# Fitting a helical minibinder to an acidic patch on a CARD domain

A lone tyrosine is the only aromatic residue at this site on the target, a CARD domain-containing protein. Much of the surface around it is aspartate and glutamate, with arginines at the edges.

Target sequence: MADKVLKEKRKLFICSADEGAINGLLDELLEKRVLNQEEMEKVKRENATVMDKARALFDSVIWKGARACQVCITYICEEDRHLAEKLGLSAGSASGNSFTTPDSQGAPPSW

Starting sequence of the 71-residue minibinder: SMEVMKTRMKMMEARMAMVENVQSYAMKVKKYGAQGDEYELRKARRGFERKMRVLKRKLKRLKEKLQRLLN

The binder lays its second helix across that tyrosine, Tyr75, and the target's Asp27, Glu28, Glu31 and Glu79. Each step makes one or two replacements in the incumbent, the best design so far, and is judged against it. All structures and outcomes here are computed predictions, with no experiment behind them.

## Along the face of helix 2

The first step is V54R. The binder's Val54 rests against the target's Asp27, Leu30 and Glu31. For this variant, predicted binding deteriorates, and the starting design stays. No reliable bound arrangement emerges. Arginine might seem suited to the nearby acids, but the spot may only have room for a compact side chain.

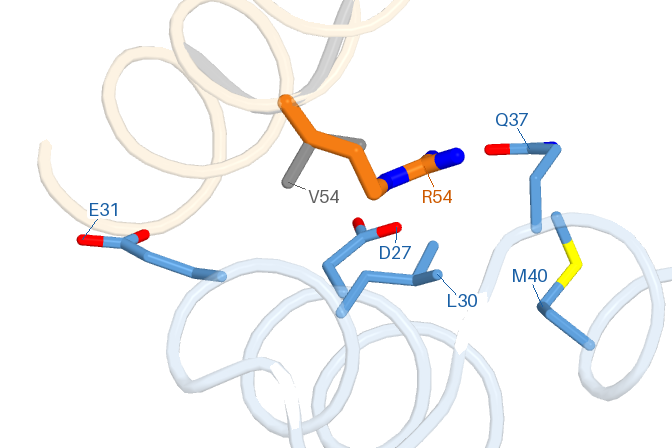
V54R overlaid on the incumbent's pose, with the old side chain gray, the new one orange, and target Asp27, Leu30, Glu31, Gln37 and Met40 blue. In every panel, a dashed line is a polar contact in that particular model; the discussion ignores those that don't recur across predictions.

Next comes Y39Q. The binder's Tyr39 lies against target Arg81 and hydrogen bonds to its backbone. Carrying Y39Q, the modelled complex appears less stable than the incumbent, and its geometry is uncertain. Glutamine can also form hydrogen bonds, but it probably lacks the reach and broad, flat surface that tyrosine offers here.

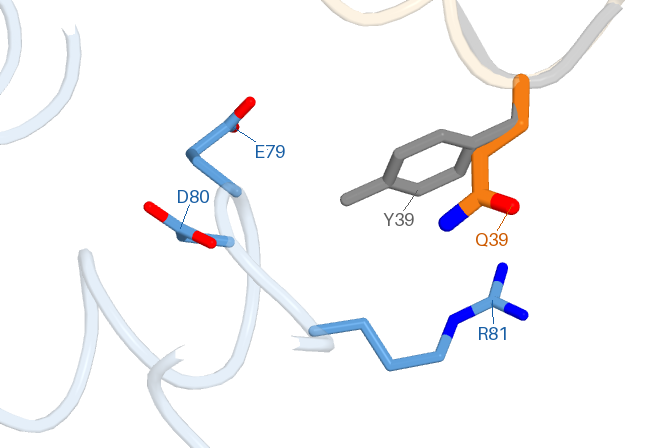
Y39Q overlaid on the incumbent's pose, beside target Glu79, Asp80 and Arg81.

R42H and R50P arrive together. The binder's Arg42 has no steady partner, while Arg50 touches target Asp27, Glu28, Glu31 and Tyr75 and forms salt bridges with Glu28 and Glu79. If you make both replacements, predicted binding goes down. The variant cannot be placed with confidence. Proline removes a well-connected charge and tends to break helices, making it the likelier culprit, though the pair cannot be separated.

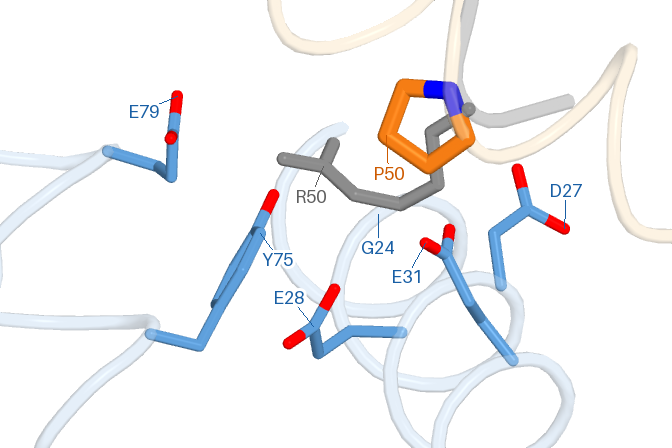
R50P overlaid on the incumbent's pose, among target Asp27, Glu28, Glu31, Tyr75 and Glu79.

R46L changes a binder arginine that leans on target Glu79 and pairs with its charge. In terms of predicted binding, it is a step backward from the incumbent. There is no dependable pose to inspect, but leucine cannot form a salt bridge, which plausibly accounts for the loss.

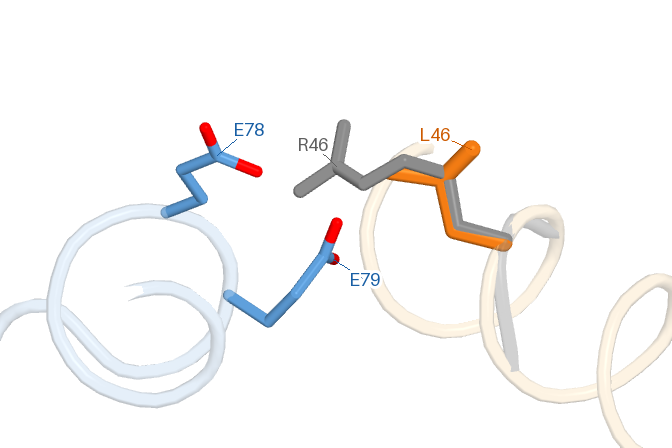
R46L overlaid on the incumbent's pose, near target Glu78 and Glu79.

## Around the target's Asp27, Gln37 and Glu79

The next step combines K51R and K58Y. The binder's Lys51 touches target Asp27 and sits near the like charge of target Lys44. Its Lys58 touches target Gln37 and forms a salt bridge with Glu41. The predicted outcome is a large gain of affinity, and both replacements pass into the new incumbent.

Arg51 now forms a salt bridge with Asp27, while Tyr58 keeps the Gln37 contact and gives up the pairing with Glu41. Arginine's flat, forked tip may meet the carboxylate better than lysine does, and the ring may suit the glutamine. This step cannot divide the credit between them.

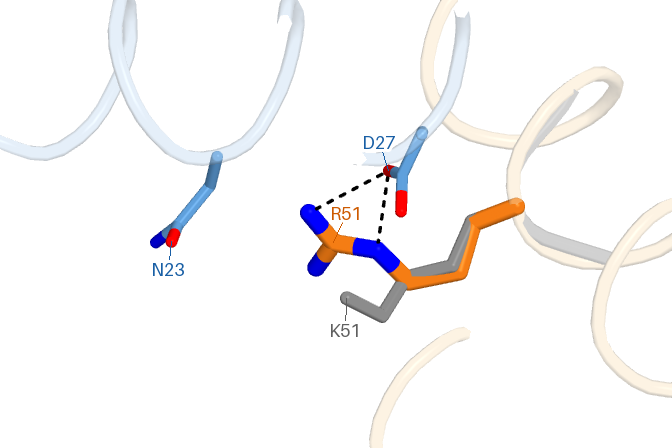
K51R beside target Asp27 and Asn23, with the earlier binder overlaid on the variant's pose.

F48L alters a phenylalanine in the binder's second helix that has no lasting contact with the target. For this variant, predicted binding persists essentially unchanged, so the incumbent keeps Phe48. Leucine finds no partner either. Elsewhere, binder Arg53 settles against target Glu31 and binder Arg46 loses its close packing with Glu79, shifts that seem to matter little overall.

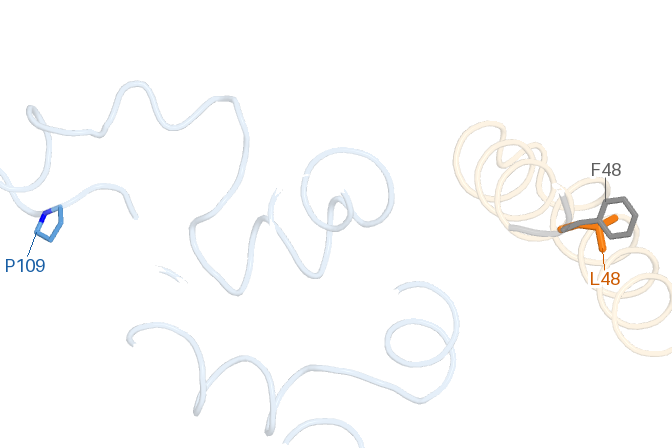
F48L, shown with target Pro109.

R46W and R57Y each exchange a binder arginine for an aromatic residue. Arg46 pairs with target Glu79. Arg57 hydrogen bonds to the backbone of target Leu30 and Glu31, and lies against Glu31 and the similarly charged Arg33. Carrying both replacements, the modelled complex appears far less stable than the incumbent.

Trp46 still touches Glu79 and Tyr57 still touches Arg33, but the salt bridge and backbone hydrogen bonds are gone, and binder Val54 loses touch with Glu31. Packing alone apparently cannot stand in for those polar links, though either replacement could bear most of the cost.

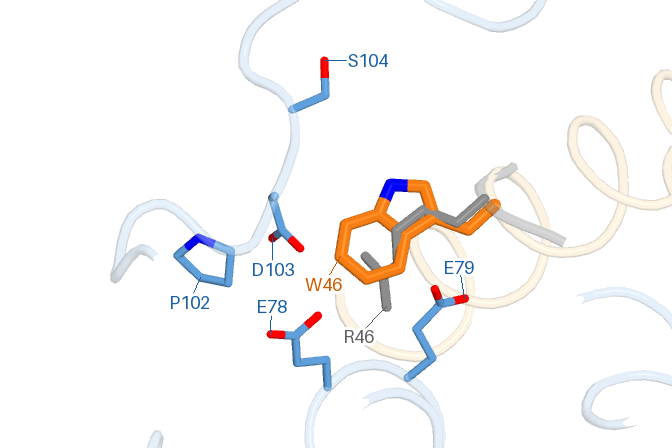
R46W, shown with target Glu78, Glu79, Pro102, Asp103 and Ser104.

K43S comes with Y58F. In the incumbent, binder Lys43 forms a salt bridge with target Asp80, and binder Tyr58 rests on Gln37. If you make this pair, predicted binding goes down sharply, and the binder has no well-defined placement. Serine drops the charge and phenylalanine drops the hydroxyl. Either could matter, although the incumbent's contacts show no specific job for that hydroxyl.

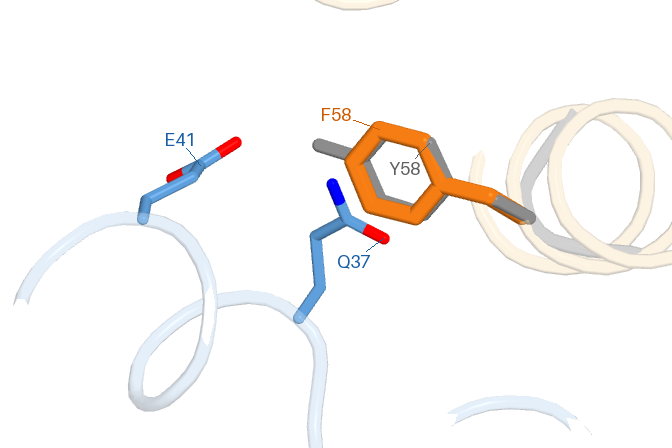
Y58F overlaid on the incumbent's pose, near target Gln37 and Glu41.

## Opposite the target's Asp27

R51M acts on the binder arginine that lies against target Asp27 and pairs with its charge. In terms of predicted binding, it is a long step backward from the incumbent. No trustworthy pose results. Methionine retains much of arginine's length and flexibility, which suggests that the charged tip is what counts.

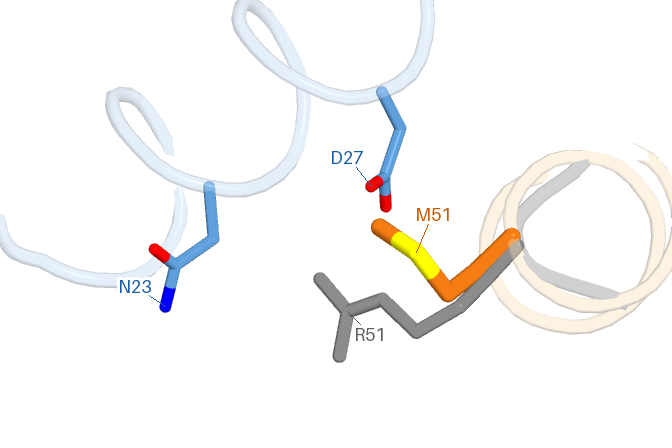
R51M overlaid on the incumbent's pose, beside target Asn23 and Asp27.

R51L and R57G change both the binder's partner for Asp27 and its arginine that bonds to the backbone of target Leu30 and Glu31. The predicted outcome is a large loss of affinity. The bound arrangement is unresolved, but neither new residue can supply those side-chain interactions, and glycine may also loosen the helix. Their separate costs are unknown.

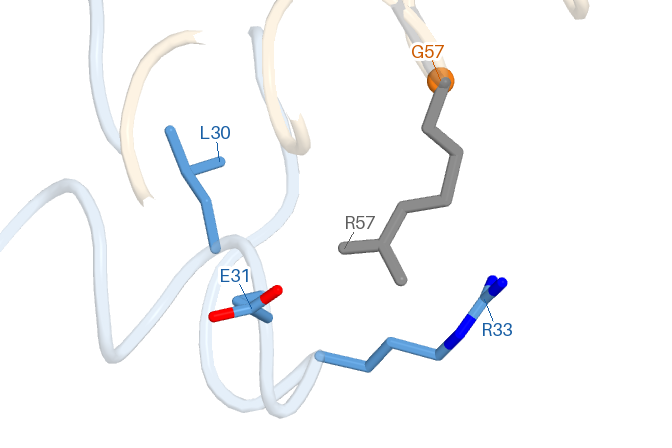
R57G overlaid on the incumbent's pose, near target Leu30, Glu31 and Arg33.

R51Q puts a neutral, polar side chain where the binder's arginine pairs with target Asp27. For this variant, predicted binding deteriorates greatly. Gln51 still touches Asp27 but makes no salt bridge, so merely reaching the aspartate appears to be insufficient.

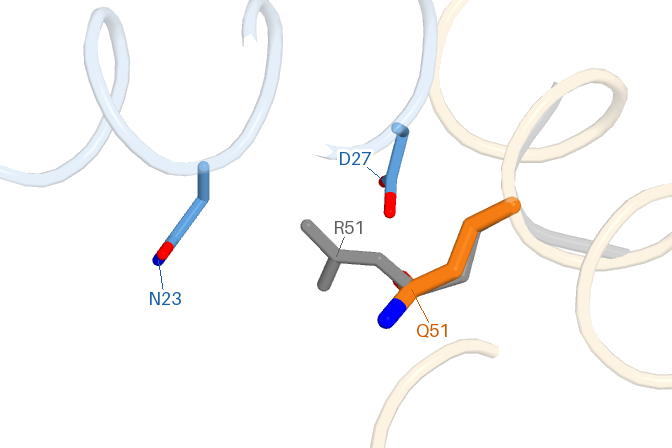
R51Q, shown with target Asn23 and Asp27.

## The edge by the target's Arg33, and binder helix 1

R61E reverses the charge of binder Arg61, which sits close to Arg33 in a target loop. Carrying R61E, the modelled complex appears more stable than the incumbent, and this variant takes over. Glu61 forms a salt bridge with Arg33, so a likely repulsion becomes an attraction. Even on a mostly acidic site, the nearest neighbour can call for a negative charge.

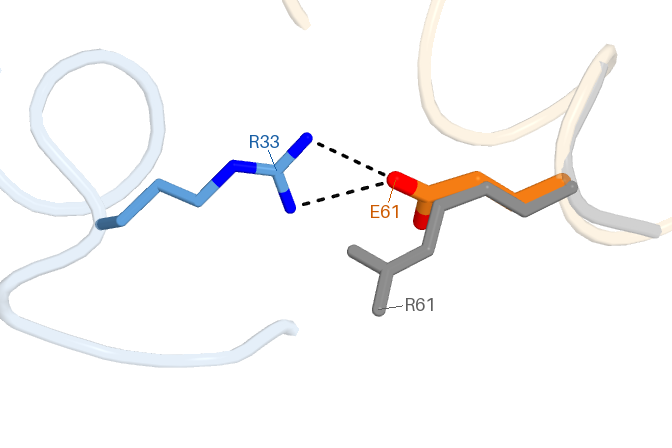
R61E, shown with target Arg33.

K6M lies in the binder's first helix, where Lys6 makes no sustained contact with the target. If you make this replacement, predicted binding stays put, and it is not carried forward. Met6 is also away from the interface, which probably explains the indifference.

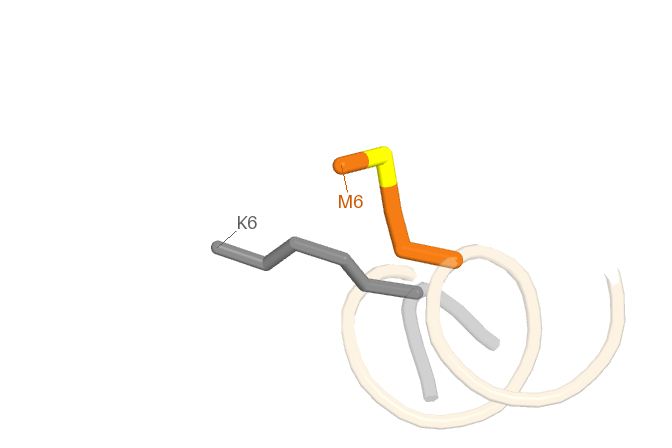
K6M, with no target residue near enough to be drawn.

## The acidic cluster around the target's Tyr75

R50Y is paired with E61Q. Binder Arg50 lies against target Asp27, Glu28 and Tyr75 and forms salt bridges with Glu28 and Glu79, while binder Glu61 pairs with Arg33. In terms of predicted binding, this is a major setback from the incumbent. No convincing pose is found. Both replacements neutralize a paired charge, so both may contribute.

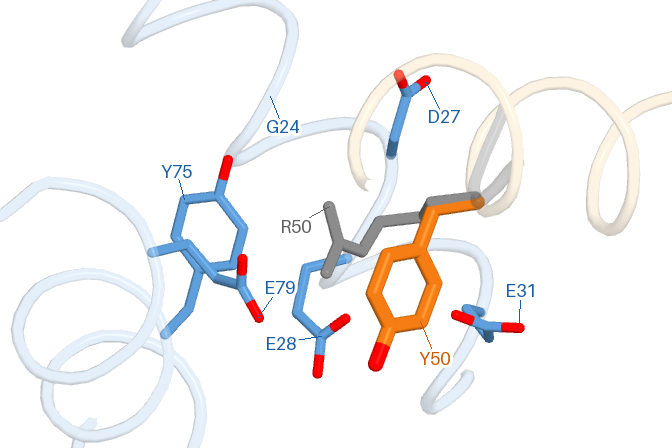
R50Y overlaid on the incumbent's pose, among target Asp27, Glu28, Glu31, Tyr75 and Glu79.

K43N changes only the binder lysine that pairs with target Asp80. The predicted outcome is a loss of affinity. Asn43 just grazes target Glu79, and the salt bridge is gone. A short, neutral side chain seems unable to engage Asp80, which may also be part of the trouble with the earlier variant containing K43S.

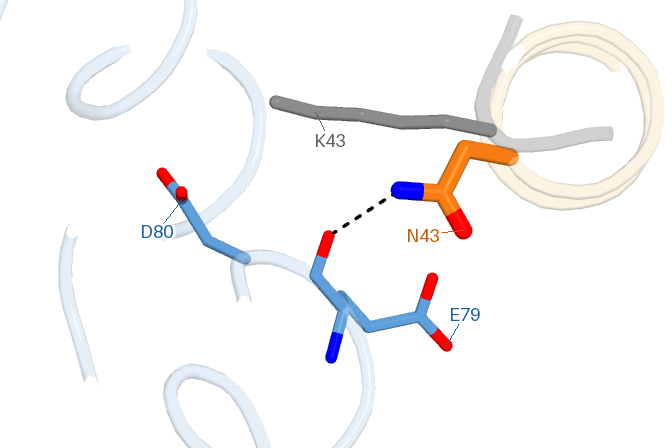
K43N, shown with target Glu79 and Asp80.

## The target helix from Asn23 to Glu31

R51A trims the binder's salt-bridge partner for Asp27 to a methyl group. For this variant, predicted binding deteriorates severely. Ala51 has no steady contact, and binder Tyr58 loses its hold on target Gln37. Other binder residues engage instead: Ala14 touches Gln37, while Asn21 and Tyr25 hydrogen bond to Asp27. These new contacts apparently fail to make up for the arginine.

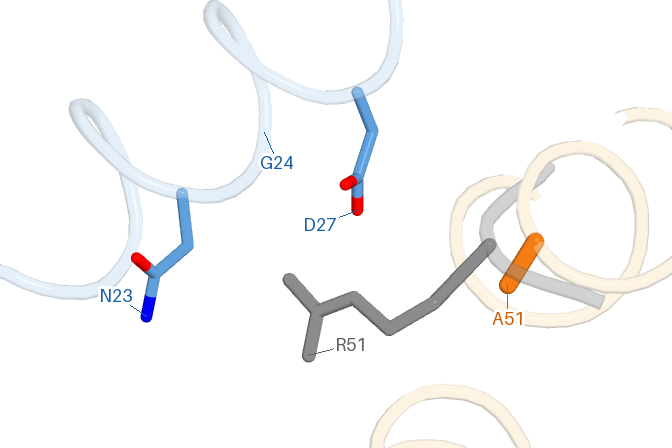
R51A, shown with target Asn23, Gly24 and Asp27.

V54F enlarges the binder valine that, in the incumbent, nestles against target Leu30 and Glu31. Carrying V54F, the modelled complex appears much less stable than the incumbent. Phe54 keeps Leu30 but trades Glu31 for Gln37, while binder Arg50 picks up contact with Glu31. Since charged arginine and nonpolar phenylalanine both fare poorly here, bulk is the likely shared problem.

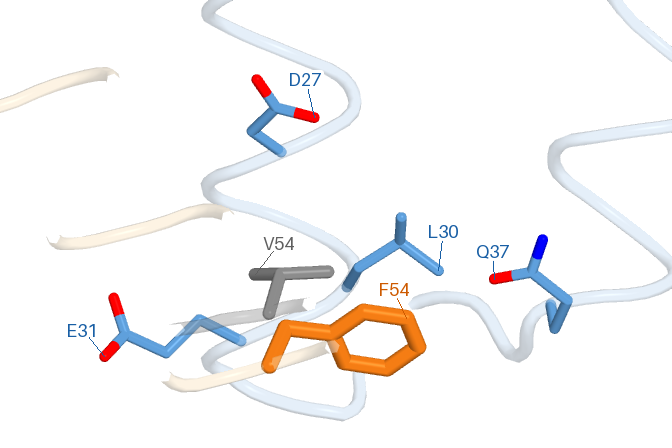
V54F, shown with target Asp27, Leu30, Glu31 and Gln37.

## The interface as a whole

The best design overall carries K51R, K58Y and R61E. It is predicted to bind far better than the start, and its interface is modelled with confidence.

Its sequence: SMEVMKTRMKMMEARMAMVENVQSYAMKVKKYGAQGDEYELRKARRGFERRMRVLKRYLKELKEKLQRLLN

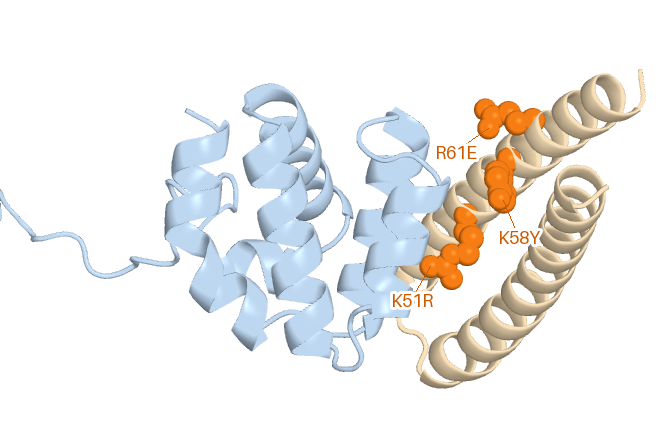
The whole final complex, with the target pale blue, the binder pale orange, and the K51R, K58Y and R61E side chains as orange spheres.

Against this target, the predictions favor a helix whose long, charged side chains each meet an opposite charge. The clearest case is binder Arg51 facing target Asp27, where methionine, glutamine and alanine all bring large predicted losses. Single replacements also support Lys43 facing target Asp80 and Arg46 facing Glu79. By target Arg33 the preference flips, and binder position 61 does better with glutamate.

The models also favor keeping binder Arg50 between target Glu28 and Glu79, Arg57 on the backbone of Leu30 and Glu31, and Tyr58 against Gln37, though that evidence comes only from paired replacements. Binder Arg53 pairs with target Glu31 but is untested. Among the uncharged positions, 39 suits a tyrosine that can both lean on target Arg81 and bond to its backbone, and 54 suits a compact valine against Leu30.

Binder positions 6 and 48 tolerate the replacements tried. What the predictions disfavor is bulk at 54, neutral side chains in place of the final design's salt bridges, and probably proline or glycine within the binding helix.